Engineer: The target is GL22392, from the obscura group, possibly just one domain of it: MDNFQVPKVVNRHVLQAIYYFSEQNLLDYVPLSTIKLEVMFSMRNVNPVHDLEAVIESSVKNLTLIGVLKEAISASYEKEYALQLKPAISS

The starting binder is a nanobody, numbered sequentially along its chain: QVQLVESGGGLVQAGGSLRLSCAASRSEYIIVGVGWYRQAPGKQRELVADIGVSGRTNYADSVKGRFTIARDNAKNTAYLQMNSLKPEDTAVYYCNALLVGYSAEQLWGQGTQVTVSS

Predicted structure:
Amino acid sequence: MDNFQVPKVVNRHVLQAIYYFSEQNLLDYVPLSTIKLEVMFSMRNVNPVHDLEAVIESSVKNLTLIGVLKEAISASYEKEYALQLKPAISS
Amino acid sequence: QVQLVESGGGLVQAGGSLRLSCAASRSEYIIVGVGWYRQAPGKQRELVADIGVSGRTNYADSVKGRFTIARDNAKNTAYLQMNSLKPEDTAVYYCNALLVGYSAEQLWGQGTQVTVSS
């Protein structure tokens, strides 16, 4: 059970950012800094979210805790996130 | 203070092409996401195309298949290639970009006129 709630719109933009970056660049993991920039850009015309960068950090942490994302640490010690893809034949 | 500089506008015949450019005035600022907007006299500014950090693109229905947005990271410049131009494409075109330098900043350019004659 998550004790922290992130607006659904932020979660959606975070997932879209990771999905599109992975598909466009043939990479699984996306750096947190890149996720932040992509979401800040894609939400530029949405009603402002207070402290959006912190909310994005909460989003990736919550999505990791519930098994939607997986987390890794890059060679430069930055957190990276990838979609926790399920097999095409659901297990 | 960093600014966005548009270029490439002008007068062109219907069916012609133009390429708009959007660049940062200071090299310390890296363009990471760009939207091109246009505003005709007496009308609201509308999104034409955008390209995010991932390279994902979106286009207005009215320009799909005719316009192409691209970002050249090596030149720190974004482009809007406009082909098969129509008189209804006549407008002032603005770039709006997310820039990263010391901090992340969202900025508008001053605009460049595109006029398409019939």

How does it sit?

Analyst: Every structure and outcome here is a prediction, with no measured binding behind it. The binder lies against a mostly helical surface. In CDR2, Asp50 touches target Phe41 and forms a salt bridge with Arg44, Val53 and Ser54 hydrogen-bond to Glu38, and Ser54 and Arg56 reach Tyr20. In CDR3, Leu98, Val100, Ala104 and Gln106 cover target Leu37, Met40, Phe41 and Arg44. Framework Tyr37 hydrogen-bonds to target Arg44 and Asn45.

Engineer: Tell me what Gly101 to Arg does to affinity for the target.

Analyst: Raises it, in the prediction. Neither residue at this CDR3 position keeps a steady contact with the target, and binder Ser54 loses touch with target Tyr20, so the contacts don't explain the gain. Arg101 joins the running best.

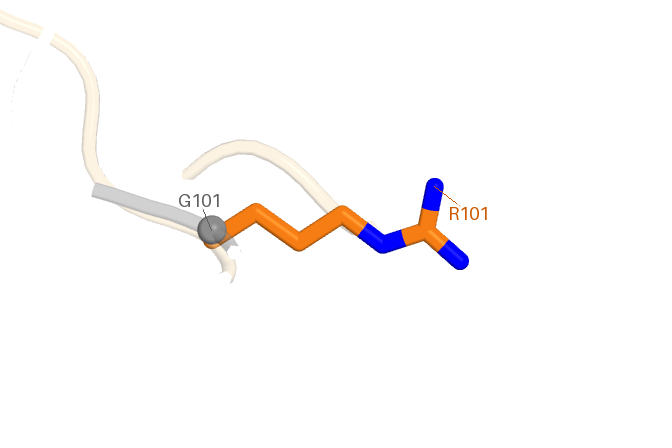
Gly101 to Arg, with the old side chain gray and the new one orange; target residues are blue in the close-ups, but none is near enough here. Throughout, dashed lines are the polar contacts of just the one model drawn; the text counts only contacts that most of the models share.

Engineer: Is the interaction likely to be reinforced by Val53 to Pro together with Gln106 to Phe?

Analyst: Yes, it is predicted to be reinforced. In CDR2, Pro53 gives up valine's backbone hydrogen bond to target Glu38, but still touches Leu37 and Glu38 and adds Phe41. In CDR3, Phe106 keeps glutamine's contact with target Arg44 and also reaches Phe41. More nonpolar surface around that ring plausibly helps, though neither mutation can be credited alone. Both carry forward.

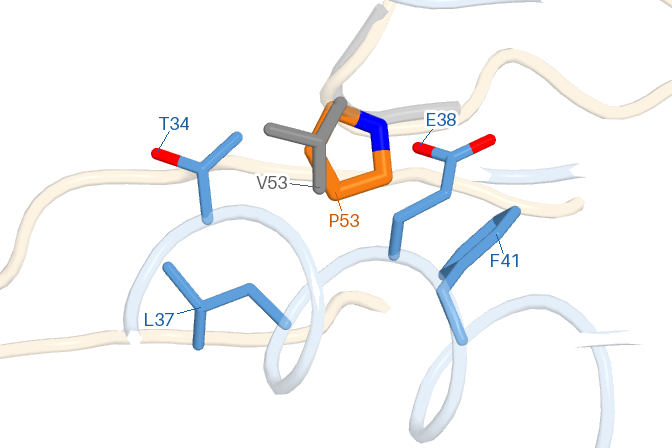
Val53 to Pro, with target Thr34, Leu37, Glu38 and Phe41.

Engineer: Say we put Ser54 to Phe into the binder. Gain, loss, or no real change in binding?

Analyst: A predicted loss. Ser54 hydrogen-bonds to target Glu38 through both side chain and backbone, and touches Phe21. Phenylalanine spreads over target Tyr20, Phe21, Thr34 and Glu38 but makes neither bond. The wider contact apparently cannot repay the lost bonding to the carboxylate. Ser54 stays.

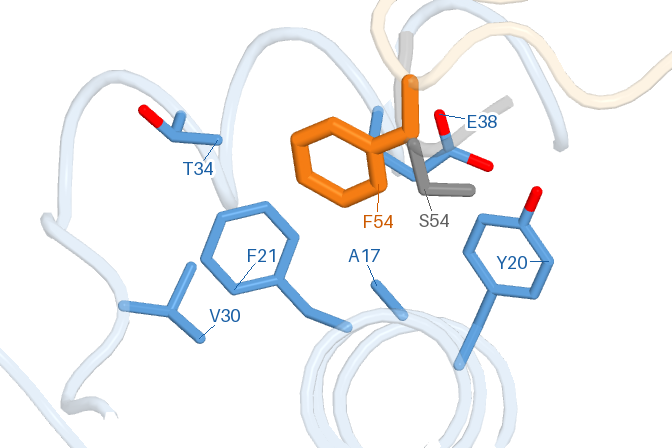
Ser54 to Phe, with target Tyr20, Phe21, Thr34 and Glu38 among the residues drawn.

Engineer: Could Arg56 to Met boost binding?

Analyst: No, binding is expected to stay level. Arg56, in CDR2, lies against target Tyr20 and hydrogen-bonds to it. Methionine keeps only the nonpolar contact, while binder Ser54 regains its touch on Tyr20. The hydrogen bond seems dispensable, but the running best keeps arginine.

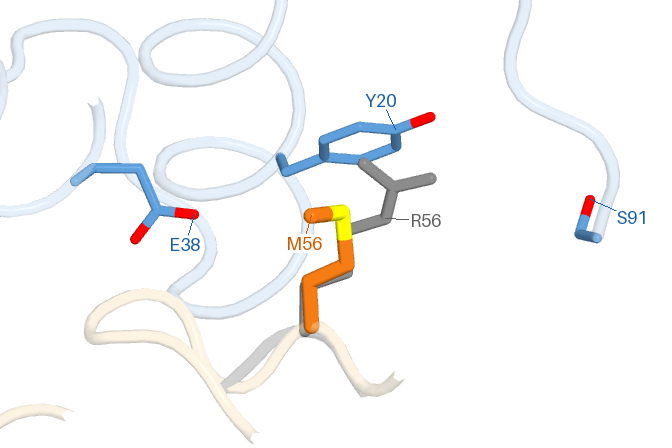
Arg56 to Met, with target Tyr20, Glu38 and Ser91.

Engineer: Does Gly52 to Trp reduce how well the binder holds onto the target?

Analyst: No, the predicted hold becomes firmer. Glycine at this CDR2 position only grazes target Glu38 and Phe41, whereas tryptophan rests against both and against Ser42. Binder Val32 also gains contact with target Leu37, and Ser54 with Tyr20. The large ring probably fills space that glycine leaves empty. Trp52 enters the running best.

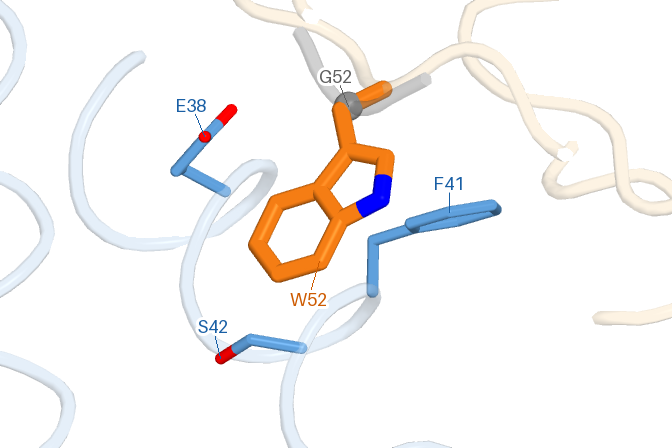
Gly52 to Trp, with target Glu38, Phe41 and Ser42.

Engineer: What does Gly33 to Thr do to affinity?

Analyst: Lowers it sharply, by prediction. Gly33, in CDR1, just brushes target Phe41. With threonine the binder has no reliable placement, so there are no new contacts to read. A branched side chain may not fit there, or the loop may need glycine's backbone freedom. Gly33 stays.

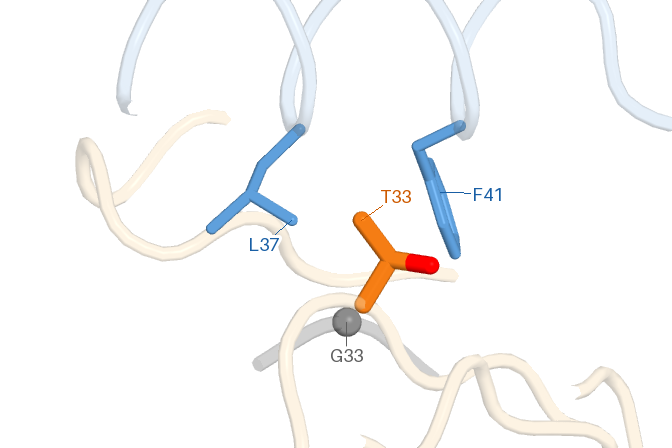
Gly33 to Thr, with the mutant laid onto the earlier design's pose beside target Leu37 and Phe41.

Engineer: Is Ile51 to Leu likely to reinforce the interaction?

Analyst: No, the prediction leaves it as is. Both side chains at this CDR2 position only skim target Phe41, so exchanging these similar hydrophobic residues presumably changes little that the target meets. The running best keeps Ile51.

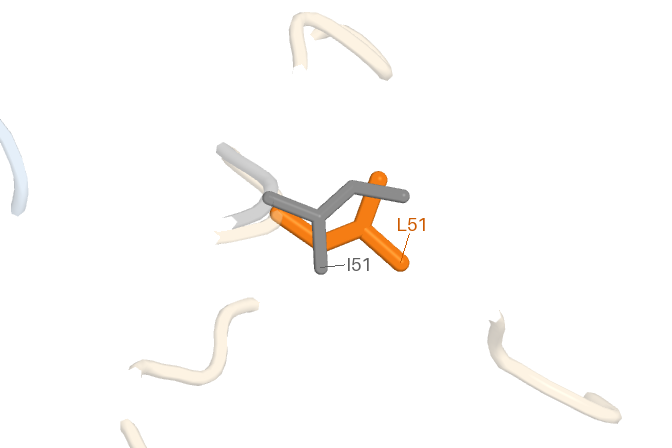
Ile51 to Leu, with no target residue close enough to be drawn.

Engineer: Suppose we make Phe106 to Tyr. Gain, loss, or no real change?

Analyst: No real change is predicted. Phe106 now touches target Met40, Phe41 and Arg44. Tyrosine adds a hydrogen bond to the Met40 backbone but loses Phe41, and binder Val100 slips off target Leu37. These changes may cancel. Phe106 stays.

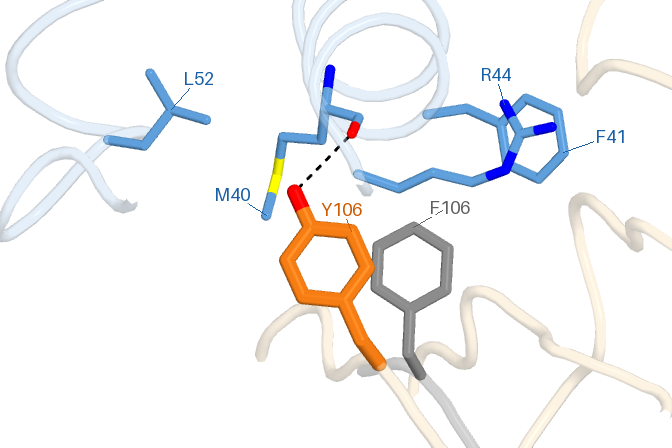
Phe106 to Tyr, with target Met40, Phe41, Arg44 and Leu52.

Engineer: Could Val100 to His strengthen binding?

Analyst: No, computed binding stays level. Valine and histidine both lean on target Leu37 from CDR3, which suggests this spot tolerates some difference in shape and polarity. Val100 is retained.

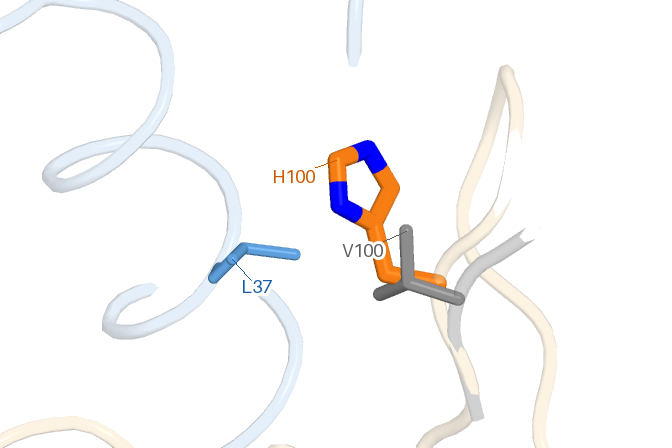
Val100 to His, with target Leu37.

Engineer: Does Trp52 to Glu, together with Phe106 to Trp, weaken the hold?

Analyst: Yes, the predicted hold is greatly reduced. Glu52 still touches target Glu38 and Phe41, but loses Ser42 and puts a negative charge beside Glu38. Trp106 keeps target Phe41 and Arg44 but loses Met40. At target Tyr20, binder Arg56 gains a hydrogen bond and Ser54 loses contact. Charge repulsion is a plausible cause, though the pair leaves each mutation's share unknown. Neither is kept.

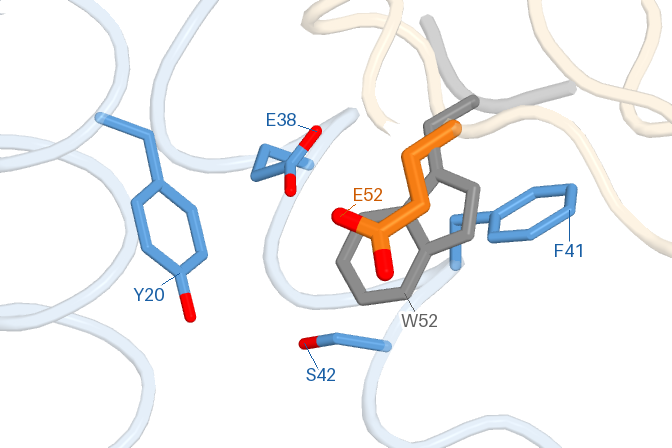
Trp52 to Glu, with target Tyr20, Glu38, Phe41 and Ser42.

Engineer: Tell me what Ser54 to Gly plus Ala104 to Val does to affinity.

Analyst: Lowers it a great deal, as modelled. Gly54 keeps the backbone hydrogen bond to target Glu38, but loses the side-chain bond and the contacts with Tyr20 and Phe21. Val104 touches target Met40 as alanine does. Binder Trp52 also comes off target Glu38, and Leu98 off Met40. This fits a role for the serine hydroxyl, although valine's bulk may contribute. The running best stands.

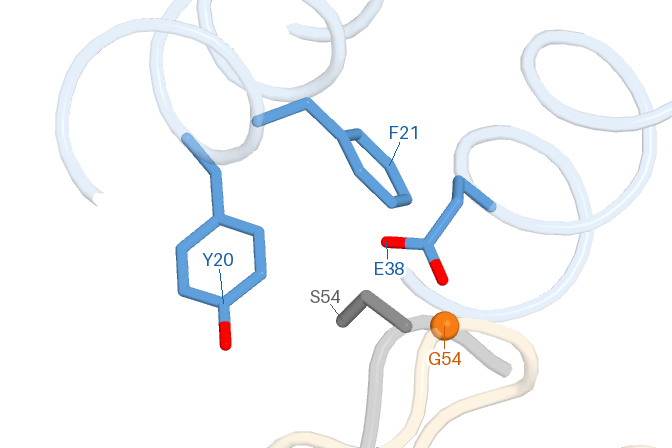
Ser54 to Gly, with target Tyr20, Phe21 and Glu38.

Engineer: Is the interaction likely to be reinforced by Val32 to Leu with Ala104 to Glu?

Analyst: No, it is expected to be undermined, and severely. Val32 in CDR1 touches target Leu37, and Ala104 touches Met40, but neither replacement keeps a steady contact. The pose shifts, with binder Trp52 and Pro53 leaving target Glu38 and Ser54 leaving Tyr20. A longer side chain at 32 or a charge beside Met40 could be responsible. Both mutations are dropped.

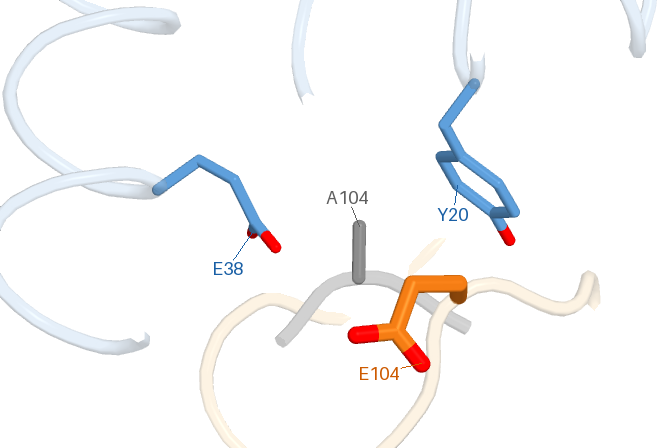
Ala104 to Glu, with the old binder laid onto the new pose and target Tyr20 and Glu38 drawn.

Engineer: Say we combine Val34 to Ala and Trp52 to Ser. Gain, loss, or no real change?

Analyst: Loss, by prediction. Position 34 in CDR1 hardly meets target Phe41 with either residue. Ser52 hydrogen-bonds to target Glu38 and still touches Phe41, but lacks tryptophan's packing against Glu38 and Ser42. Binder Leu98 also loses target Met40. The contacts point toward position 52, though this mutant alone cannot separate the two. Neither carries forward.

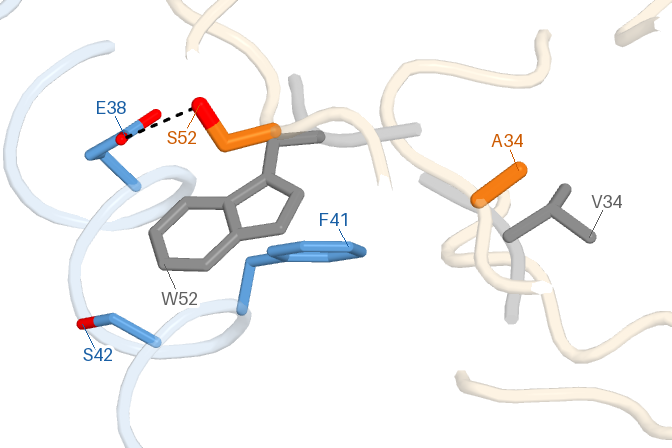
Trp52 to Ser and Val34 to Ala, with target Glu38, Phe41 and Ser42.

Engineer: Could Arg56 to Pro with Ala104 to Pro boost binding?

Analyst: No, the pair is predicted to reduce binding. In the running best, Arg56 now forms a salt bridge with target Glu38; proline loses that while still touching Tyr20. Pro104 keeps target Met40 and adds Leu37, but binder Pro53 loses Glu38 and Leu98 loses Met40. Since methionine is tolerated at 56 in the earlier design, backbone restriction by either proline may matter as much as the missing charge. Arg56 and Ala104 stay.

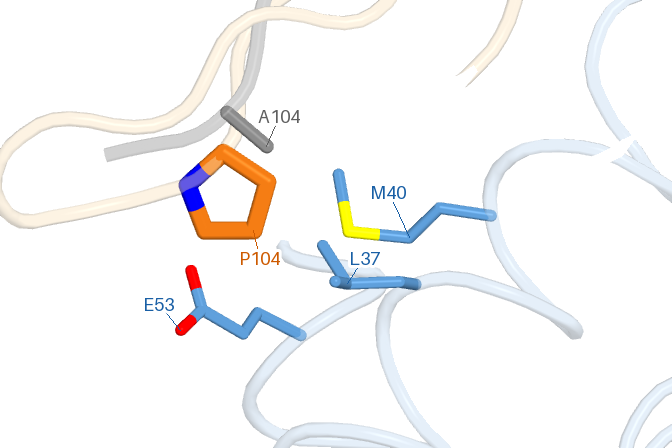
Ala104 to Pro, with target Leu37, Met40 and Glu53.

Engineer: Does Pro53 to His loosen the binder's hold?

Analyst: Yes, the hold is predicted to weaken. Proline nestles against target Leu37, Glu38 and Phe41. Histidine keeps Leu37 and reaches Thr34, but leaves Glu38 and Phe41. The larger, more polar ring seems a poorer match for this spot. Pro53 remains.

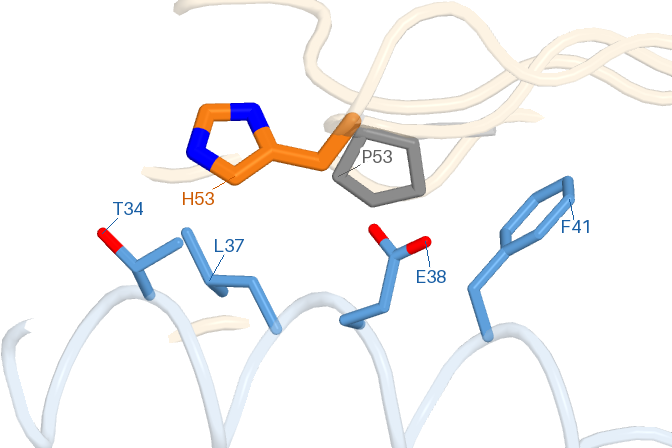
Pro53 to His, with target Thr34, Leu37, Glu38 and Phe41.

Engineer: And what does Pro53 to Ser do to affinity?

Analyst: Lowers it steeply, in the prediction. Serine gains a hydrogen bond to target Glu38 but gives up all of proline's packing. Taken with histidine, this suggests the position needs compact nonpolar bulk more than a polar partner, and proline's rigidity may help too. The running best is unchanged.

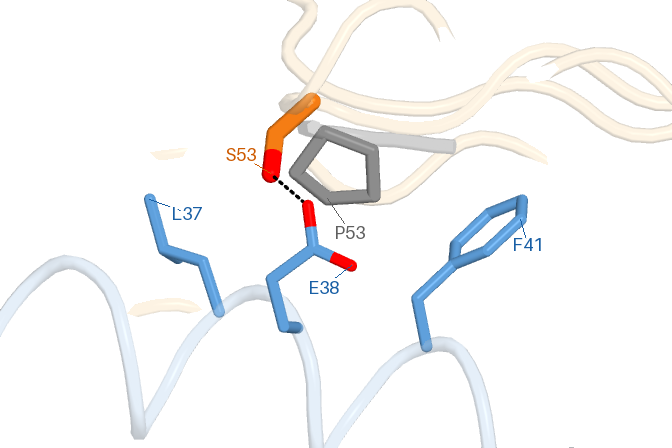
Pro53 to Ser, with target Leu37, Glu38 and Phe41.

Engineer: Is Trp52 to Ser on its own likely to reinforce the interaction?

Analyst: No, the modelled interaction is undermined. Serine again trades the ring's broad contact for a hydrogen bond to target Glu38, while still touching Phe41. Binder Val32 loses target Leu37, and Leu98 loses Met40. So this mutation is enough for a loss without Val34 to Ala, probably because the space is left underfilled. Trp52 stays.

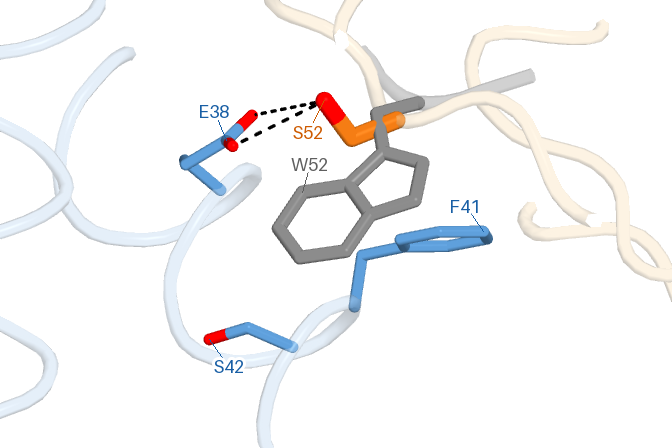
Trp52 to Ser, with target Glu38, Phe41 and Ser42.

Engineer: Which design comes out best overall?

Analyst: The one carrying Gly52 to Trp, Val53 to Pro, Gly101 to Arg and Gln106 to Phe. It is predicted to bind far better than the start, with a confidently modelled interface: QVQLVESGGGLVQAGGSLRLSCAASRSEYIIVGVGWYRQAPGKQRELVADIWPSGRTNYADSVKGRFTIARDNAKNTAYLQMNSLKPEDTAVYYCNALLVRYSAEFLWGQGTQVTVSS

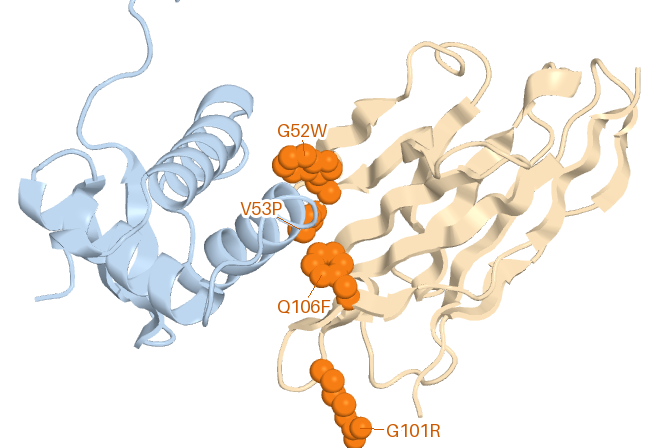
The whole final complex, with the target pale blue, the binder pale orange and the side chains that differ from the start as orange spheres.

Engineer: What does this target want from a binder?

Analyst: The predictions favor nonpolar cover over the target's helical patch of Leu37, Met40 and Phe41. On the binder, that means a large aromatic at 52, a compact proline at 53 and phenylalanine or tyrosine at 106, with Val32, Leu98 and Ala104 alongside. Around that patch, they favor a small hydrogen-bonding serine at 54 for target Glu38. Binder Asp50 and Tyr37 keep their polar links to target Arg44, though no mutant tests them. Positions 51, 56 and 100 each tolerate a substitution, and Arg101 helps for reasons the contacts don't reveal.

The predictions argue against replacing binder Gly33 with threonine, putting a bulky ring at 54, or trading the packing at 52 or 53 for a hydrogen bond. With less certainty, because those mutations come in pairs, they also disfavor a negative charge beside target Glu38 and larger residues at binder position 104.